# Substitutions in a nanobody against a Streptomyces cupin protein

The target was the Cupin 2 conserved barrel domain-containing protein from Streptomyces.

Target sequence: MTTRIPTSVQGHDKSSAHAIAAPHADNGRRTLPCRKKAMEMPKVSRDTATQGGDYGAVVDRSEVFGDYTVDFLTFREDVDHRPLLKGLPDDRCQGPHWGYVFRGELTFHYADHDEVYHEGDAFYAPAGHVPVHTEPGSEYLQISPSDELRRTSEVIMKNFTAQRPQG

Starting nanobody, numbered sequentially along the chain: QVQLVESGGGMVQPGGSLRLSCAASGFTFRFAMMSWVRRAPGKGPEWVSVIFSDSDITSYADSVEGRFTISRDNAKNTLYLQMNSLKPEDTALYYCARVELTSGGTEEYWGQGTQVTVSS

The two are predicted to dock like this:
């Protein structure tokens, strides 16, 4: 039986946007930009992301922006997630994704249909999906609530370890 | 070449503690999923714990949860296993492993192991 580990592992806060020297309301001192939360407009690309993993069949590069995680995913091999999601509600991922397909295609399985997202598609994948096919060589971006991604990853970890041989 | 070198094993009395280390080289450690596997005398391999790349997401076998803690230092390319409240059934050869996914399943690359013996 093939097993896969999802790639959306969030690192804890190395938020580049989180350095604020808030100006004091000091006497006679001019206050600098009132909303100096971000030093620059936050952005990320595959090559600049600080987090992620290389899991063999799947490569992830990711960054956390507030409550959301941006994942740049590359699939070297096709992997079916169905065995890995056992234990989630209806055995399906509960985190929605907003994304864009740079290359290839991916197939998400829902309760009564499949959706195929092709190169050039911007997509929304609501809760209740299972990634069941990703064309080898596919590259896509997904943006997801970080808490749901972490919860999904914990379930996949448990399923991965439950399937290991005991000898 | 992937190289994993475990250390820190030894003999300890029941209830004692040990900390295992694994020095890793030949791959980008901070992006790798890592695990500990053990082989007790006369038994096949048993998964112990796993940790995702640069996150705090970890998982443990039921037999060790609450007693063992996996951790990593990505700056030192080192994986750790803190073992507390050791029991005689924890006696085993402990292996550090790099874990990868393939279309055909999971592949692991093991070190040579370090012996842990828990006995009165």
């Amino acid at each position: 039986m093939t097993t896969r580990i999802p790639t959306s592992v969030q690192g804890h806060d190395k938020s580049s946007a989180h350095a604020i020297a808030a100006p004091h309301a000091d006497n006679g001192r001019r206050t600098l930009p009132c909303r100096k939360k971000a030093m620059e407009m936050p952005k990320v690309s595959r090559d600049t992301a600080t987090q992620g993993g290389d899991y063999g069949a799947v490569v992830d590069r990711s960054e956390v922006f507030g409550d959301y995680t941006v994942d740049f995913l590359t699939f070297r091999e096709d992997v079916d997630h169905r065995p890995l999601l056992k234990g989630l509600p209806d055995d399906r991922c509960q985190g929605p994704h907003w994304g864009y397909v740079f290359r290839g295609e991916l197939t998400f399985h829902y309760a009564d249909h499949d959706e195929v997202y092709h190169e050039g598609d911007a997509f929304y994948a609501p809760a209740g999906h299972v990634p069941v096919h990703t064309e080898p060589g596919s590259e896509y971006l997904q943006i997801s609530p970080s808490d749901e991604l972490r919860r999904t990853s914990e379930v996949i970890m448990k399923n991965f370890t439950a399937q290991r041989p005991q000898g | 070449q992937v190289q994993l070198v475990e250390s820190g094993g030894g003999m300890v009395q029941p209830g004692g503690s040990l900390r295992l280390s694994c020095a890793a080289s030949g791959f980008t450690f901070r992006f790798a999923m890592m695990s500990w596997v053990r082989r007790a005398p006369g038994k096949g391999p048993e998964w112990v714990s796993v940790i995702f790349s640069d996150s705090d997401i970890t998982s443990y076998a039921d037999s060790v949860e609450g007693r063992f803690t996996i951790s990593r230092d990505n700056a030192k390319n080192t994986l750790y296993l803190q073992m507390n409240s050791l029991k005689p059934e924890d006696t085993a050869l402990y292996y550090c492993a790099r874990v990868e996914l393939t279309s055909g399943g999971t592949e692991e690359y093991w070190g040579q192991g370090t012996q842990v013996t828990v006995s009165s």

Nothing here was measured in an experiment; all structures and effects on binding are computational predictions.

1. The first trial combined R30S in CDR1 with V50F in CDR2. Binder Arg30 had hydrogen-bonded to the backbone of target Thr50, and Val50 had rested against the target's helical residues Met157 and Thr161. The variant was a poorer predicted binder, so the starting design remained the parent. Ser30 only grazed target Gly52, which binder Phe31 no longer contacted, while Phe50 met target Met157 and Phe160. Either the lost hydrogen bond or the added bulk beside the helix could have been responsible.

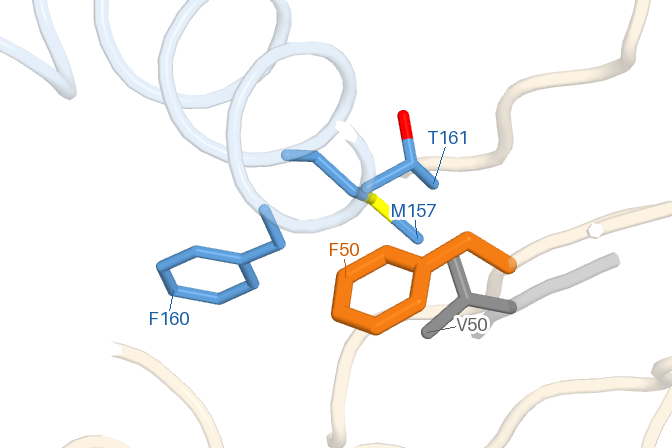
V50F with target Met157, Phe160 and Thr161, showing the old side chain in gray, the new one in orange and target residues in blue. Dashes in these pictures mark polar contacts in a single prediction; the text follows the consensus of the predictions, so the two can differ.

2. A32R and S59M replaced a CDR1 alanine that brushed target Asp54 and a CDR2 serine that lay against target Met157. Predicted affinity was far lower, and neither substitution was kept. In a shifted pose, Arg32 formed a salt bridge and a backbone hydrogen bond with target Asp54, and Met59 reached target Lys158. However, binder Phe31 lost target Gly52, and binder Ser53 lost its hydrogen bond to target Tyr55. Accommodating the long arginine may have cost the neighboring residues more than the charge pair returned.

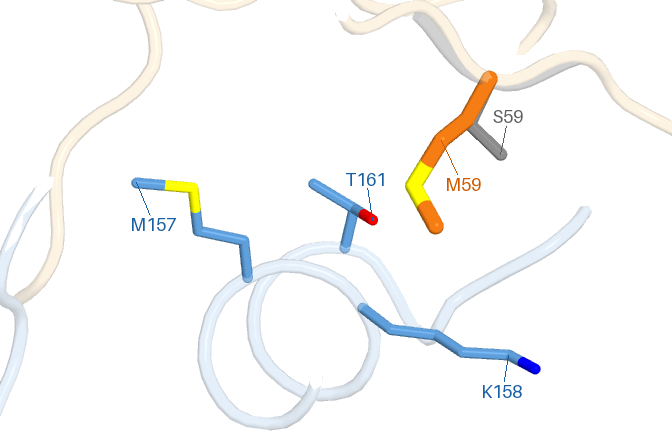
S59M with target Met157, Lys158 and Thr161, the old binder laid onto the new pose.

3. D54N and E108D altered binder Asp54 in CDR2, which touched target Gln51, and Glu108 in CDR3, which formed a salt bridge with target Arg164. Predicted affinity was about the same, and the parent stayed. Neither new residue held a lasting contact, but the pose moved and framework Pro45, Glu46 and Trp47 gained interactions near the target's C terminus. These may have offset the losses, or the original contacts may have contributed little.

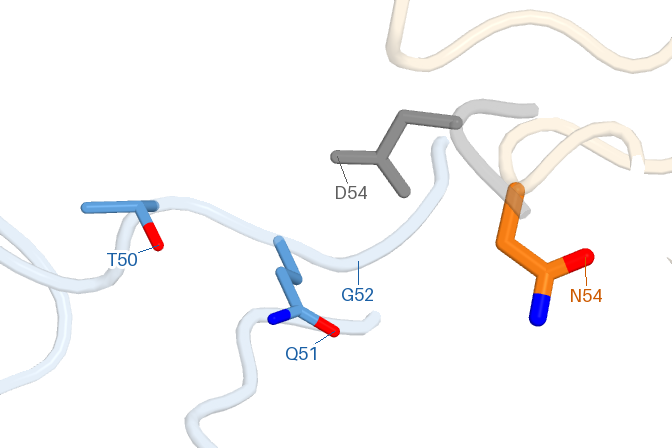
D54N beside target Thr50, Gln51 and Gly52.

4. S55G and S103A each removed a hydroxyl group. Ser55 in CDR2 had scarcely reached target Gln10, whereas Ser103 in CDR3 had hydrogen-bonded to target Glu77 through both backbone and side chain. The result was a comparable predicted binder and was not carried forward. Gly55 had no persistent partner, while Ala103 still lay against Glu77 and kept the backbone bond. This suggested that the main chain at position 103 mattered more than the hydroxyl.

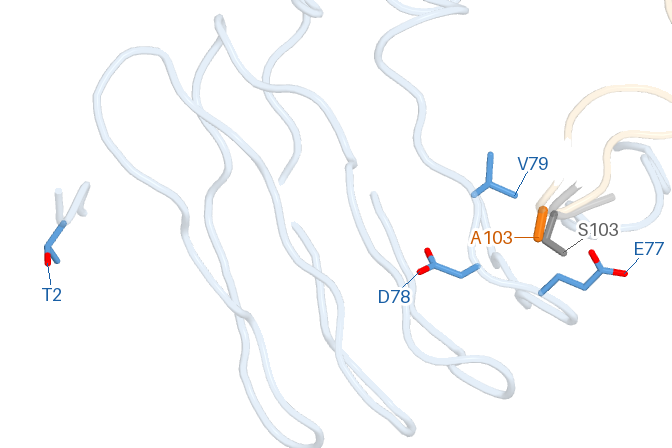
S103A with target Thr2, Glu77, Asp78 and Val79.

5. This trial paired A32L with E100P. Binder Ala32 had made only glancing contact with target Asp54, and Glu100 in CDR3 had leaned on target Gly56. The variant was a far poorer predicted binder and was dropped. It could not be placed reliably on the target, so no contacts explained the result. Proline restricts the backbone and might have distorted CDR3 beside Leu101, whose main chain bonded to target Tyr55 and Ala57, but crowding by Leu32 was also plausible.

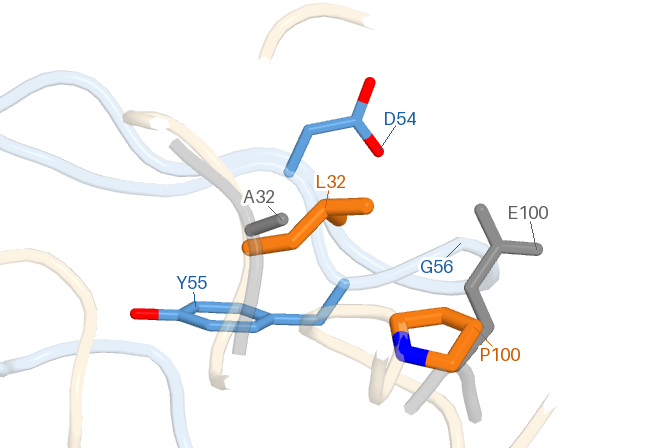
E100P and A32L near target Asp54, Tyr55 and Gly56, the variant laid onto the earlier design's pose.

6. A32H and I51V changed residues with marginal contacts, Ala32 near target Asp54 and Ile51 of CDR2 near target Met157. Predicted affinity came out lower, leaving the parent in place. His32 pressed against target Asp54 and hydrogen-bonded to its backbone, while Val51 remained peripheral. Arginine, leucine and histidine at position 32 had now all appeared in poorer predicted binders. That pattern suggested a preference for a small residue, although each had come with a second substitution.

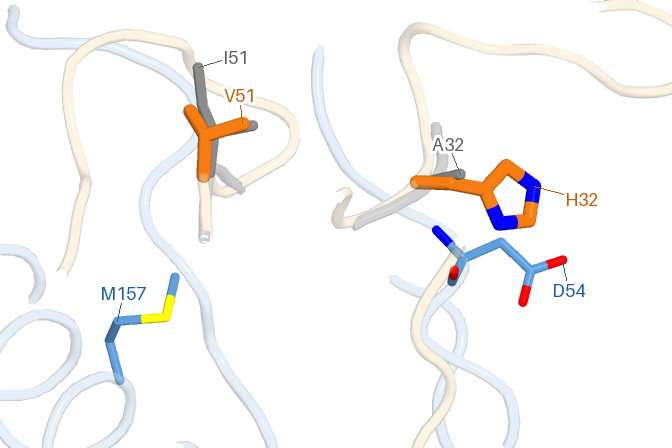
A32H and I51V with target Asp54 and Met157.

7. F52Y and I57Y placed tyrosines in CDR2. Phe52 had contacted target Ile5, Ser153 and Met157, and Ile57 had contacted target Val9, Arg150 and Met157. The pair gave a poorer predicted binder and was set aside. Both tyrosines still reached Met157; Tyr52 also hydrogen-bonded to target Tyr55, and Tyr57 lay against target Glu154. Around Met157, binder Met33 gained contact and Val50 lost it. The larger, more polar side chains may have fitted less well around this methionine, whose side chain favors nonpolar neighbors.

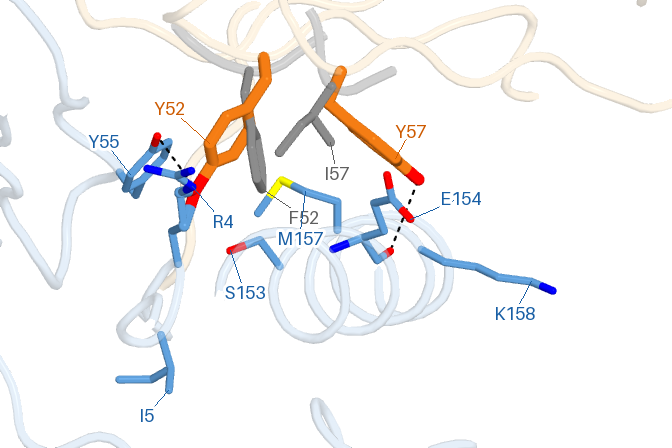
F52Y and I57Y among target Ile5, Tyr55, Ser153, Glu154 and Met157.

8. S53D was tried together with V99I. Ser53 in CDR2 had hydrogen-bonded to target Tyr55 and the backbone of target Gly52, and Val99 in CDR3 had touched target Phe160. Predicted affinity was lower than that of the parent, which was retained. Asp53 bonded to target Ser8 and Tyr55 but no longer to Gly52, while Ile99 stayed on Phe160. A charged carboxylate is costly to remove from water and may have suited this site poorly, though the extra bulk at position 99 could also have contributed.

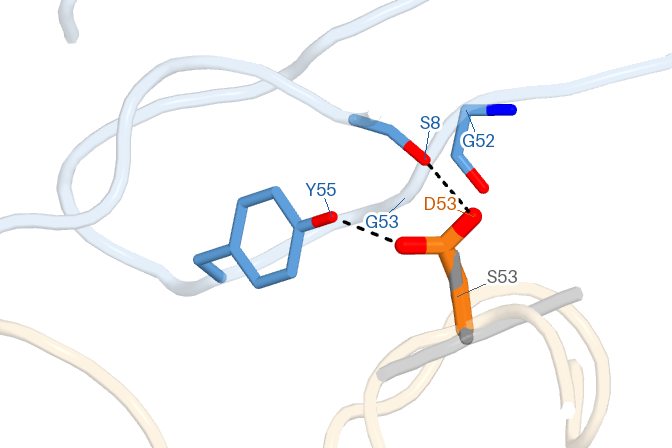
S53D with target Ser8, Gly52, Gly53 and Tyr55.

9. F52I and T102M replaced the ring that touched target Ile5, Ser153 and Met157 and a CDR3 threonine that skimmed target Ala57 and Glu77. There was little change in predicted affinity, and the parent stood. Ile52 kept only Met157, while Met102 settled against target Gly56 and Glu77. As the pose shifted, binder Met33, Asp56 and Ser59 gained contacts along the target helix. An aromatic ring at position 52 thus seemed dispensable, at least with these gains alongside.

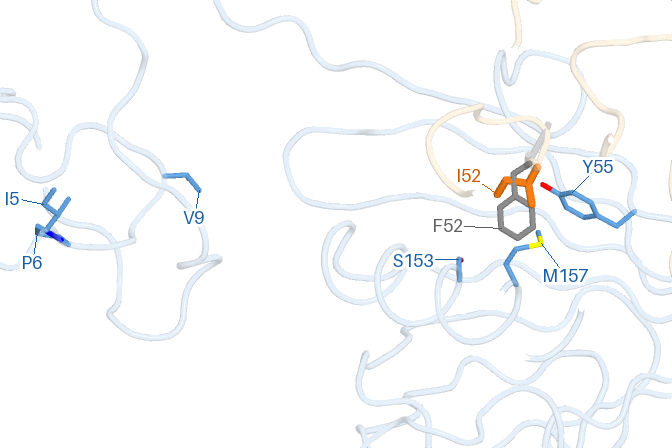
F52I with target Ile5, Pro6, Val9, Tyr55, Ser153 and Met157.

10. F31I was combined with G105T. Phe31 in CDR1 had covered target Gly52, Gly53 and Arg61 and shared a main-chain hydrogen bond with target Asp54; Gly105 in CDR3 had no regular partner. This was a much poorer predicted binder, and it was discarded. Ile31 kept the bond and touched target Gly53 and Asp54, but lost Gly52 and Arg61, and binder Arg30 came close to the like-charged Arg61. A branched side chain probably covered this surface less well than a flat ring. Thr105 made no lasting contact, but it could have strained CDR3.

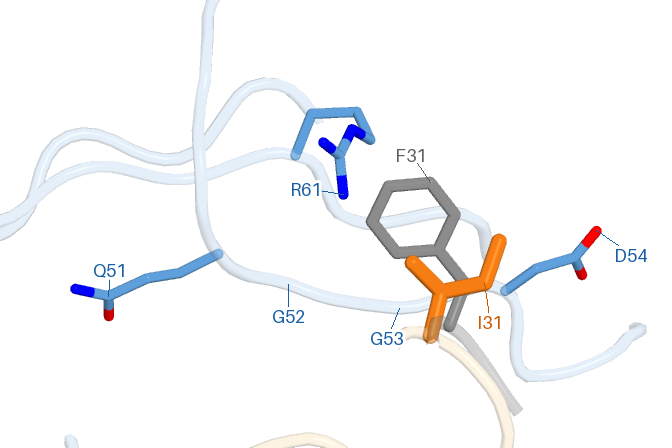
F31I with target Gln51, Gly52, Gly53, Asp54 and Arg61.

11. F31W and E100R changed the same phenylalanine, over target Gly52, Gly53 and Arg61, and the glutamate beside target Gly56. Predicted affinity was higher, and this variant became the parent. Trp31 preserved the phenylalanine's contacts and backbone bond while extending its packing to target Gln51 and Asp54. Glycines leave the backbone accessible, so this loop plausibly suited a broad, flat indole. Arg100 still touched Gly56 but lay near target Arg76, another positive charge. The contacts made tryptophan the likelier source of the gain, although it was not tested alone.

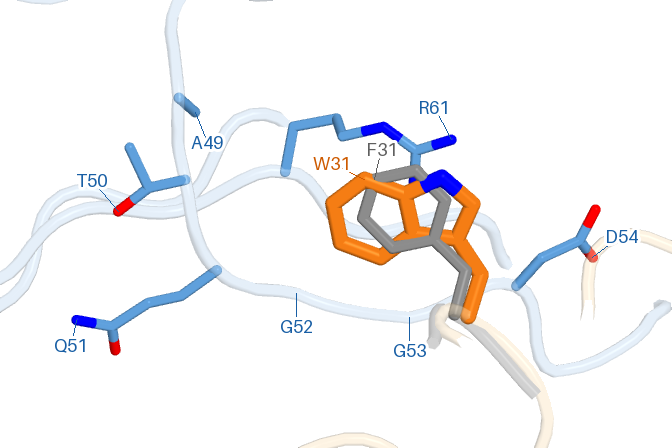
F31W beside the target stretch from Ala49 to Asp54 and target Arg61.

12. S53N and G105S were made in the new parent, where Ser53 hydrogen-bonded to the backbone of target Gly52 and Gly105 had no stable contact. The variant, a poorer predicted binder, was not kept. Asn53 retained that bond and added packing and a hydrogen bond with target Tyr55, while Ser105 found no partner. The pose moved, and despite gains elsewhere, binder Trp31, Trp47 and Ser59 lost packing against target Asp54, Phe160 and Met157, respectively. Those losses, or the removal of a flexible glycine, may have outweighed the new interactions.

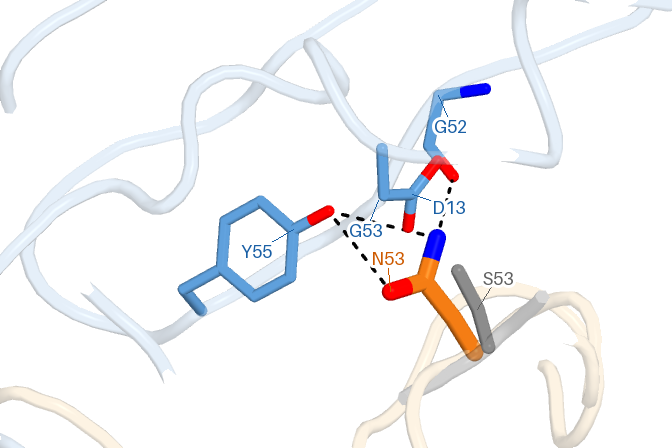
S53N with target Asp13, Gly52, Gly53 and Tyr55, the old binder laid onto the new pose.

13. M33L and D54N altered Met33 in CDR1, which touched target Tyr55 and Phe160, and binder Asp54, which had no consistent contact in this parent. Predicted affinity was essentially unchanged, and neither was adopted. Leu33 reached the same aromatic residues and Asn54 hydrogen-bonded to target Gln51, while framework Trp47 lost Phe160. Leucine appeared able to fill much the same hydrophobic role as methionine.

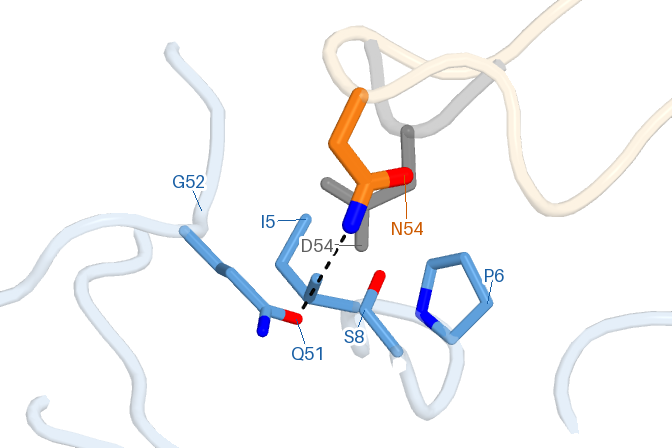
D54N with target Ile5, Pro6, Ser8, Gln51 and Gly52.

14. I57L and T102I replaced an isoleucine resting on target Met157 and a threonine in faint contact with target Ala57 and Glu77. The variant was a similar predicted binder, so the parent was kept. With a shift in pose, Leu57 touched target Glu154 and Met157, binder Val99 reached target Phe160, and Ile102 stayed at the margin. Position 57 seemed to accept either aliphatic isomer, and a more hydrophobic residue at 102 brought no evident benefit.

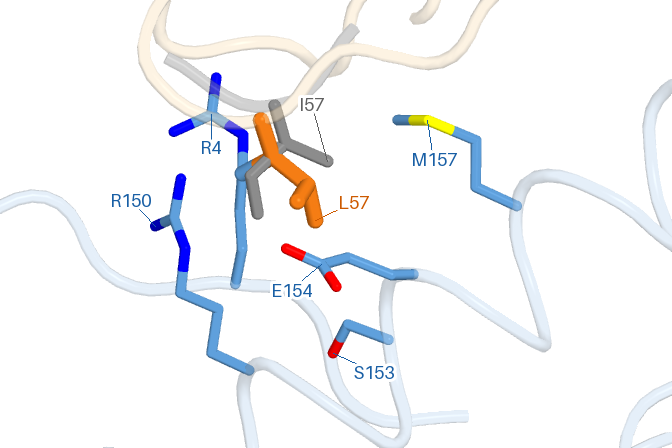
I57L with target Arg4, Arg150, Ser153, Glu154 and Met157.

15. V50H and L101W introduced rings in CDR2 and CDR3. Val50 had contacted target Met157 and Thr161. Leu101 had nestled among target Ala57, Val79, Leu84 and Phe160, with main-chain bonds to target Tyr55 and Ala57. Predicted affinity stayed about level, and the parent was unchanged. In an altered pose, His50 touched Met157 and Phe160 and hydrogen-bonded to target Arg164, while Trp101 kept Leu84, Phe160 and the main-chain bonds. The survival of that backbone pairing may explain why so large a substitution was tolerated.

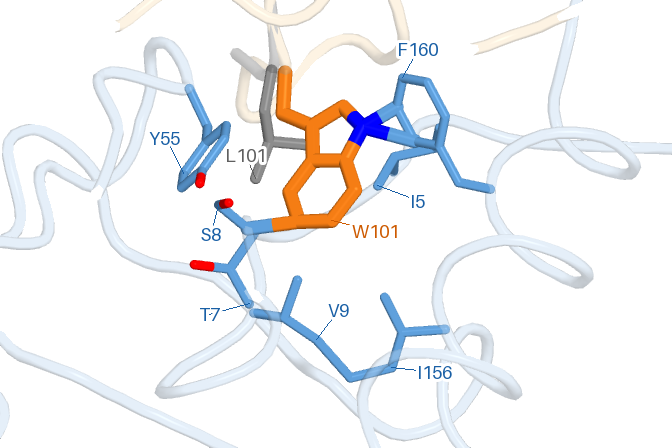
L101W with target residues including Tyr55, Ile156 and Phe160, the old binder laid onto the new pose.

16. S53P and E108I replaced the serine bonded to the backbone of target Gly52 and a glutamate that, in this parent, only brushed target Pro165. The variant was a better predicted binder, and both substitutions were kept. Pro53 gave up the hydrogen bond and lay against target Gly52, Gly53 and Tyr55. In the shifted pose, binder Asp54 touched target Gln51 and bonded to the Gly52 backbone, while Ile108 and framework Pro45 both met target Pro165. Proline may have stiffened CDR2 in a complementary shape, and isoleucine may have offered Pro165 a better nonpolar surface; their effects were not separated.

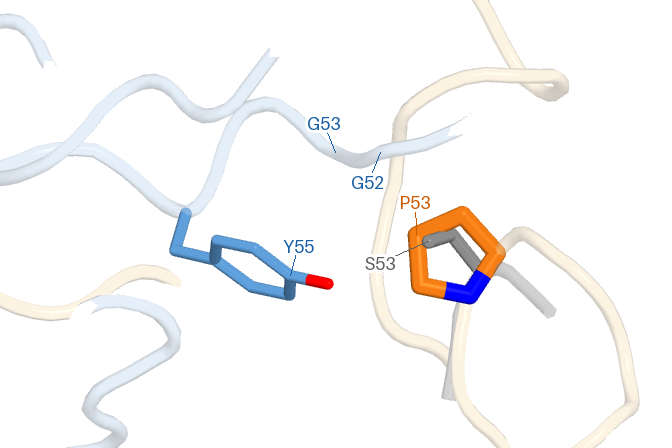
S53P with target Gly52, Gly53 and Tyr55.

The best design overall came from trial 16 and carried F31W, S53P, E100R and E108I. It was a far better predicted binder than the starting nanobody, and its interface was modelled with confidence.

Final sequence: QVQLVESGGGMVQPGGSLRLSCAASGFTFRWAMMSWVRRAPGKGPEWVSVIFPDSDITSYADSVEGRFTISRDNAKNTLYLQMNSLKPEDTALYYCARVRLTSGGTEIYWGQGTQVTVSS

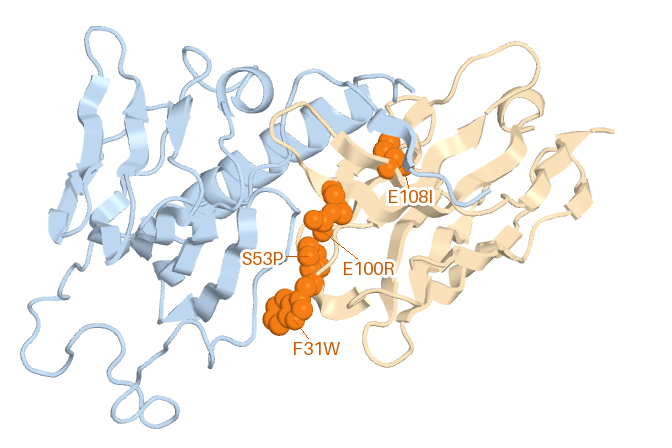
The whole final complex, with the target in pale blue, the binder in pale orange and the side chains that differ from the start as orange spheres.

Because substitutions came in pairs, the preferences at individual positions are inferences. At the target's glycine-rich loop, from Gln51 to Ala57, the predictions favored a broad aromatic residue at binder position 31, a small residue at 32 and proline at 53, with main-chain hydrogen bonds from positions 31 and 101. Around target Met157 and Phe160, they favored a largely hydrophobic surface formed by binder positions 33, 47, 50, 52, 57 and 99. A nonpolar residue at 108 joined the framework around target Pro165. In the final model, framework Asp62 and Glu65 also formed salt bridges with target Lys158, although neither was varied.

The predictions tolerated the substitutions tried at binder positions 54, 55, 102 and 103. They disfavored variants carrying isoleucine at 31, larger residues at 32, aspartate or asparagine at 53, paired tyrosines at 52 and 57, proline at 100, a replacement for Gly105, or Ser30 together with Phe50. Added hydrogen bonds and salt bridges often appeared in poorer predicted binders, so the predictions chiefly favored extending close packing while preserving the backbone pairing with the target loop.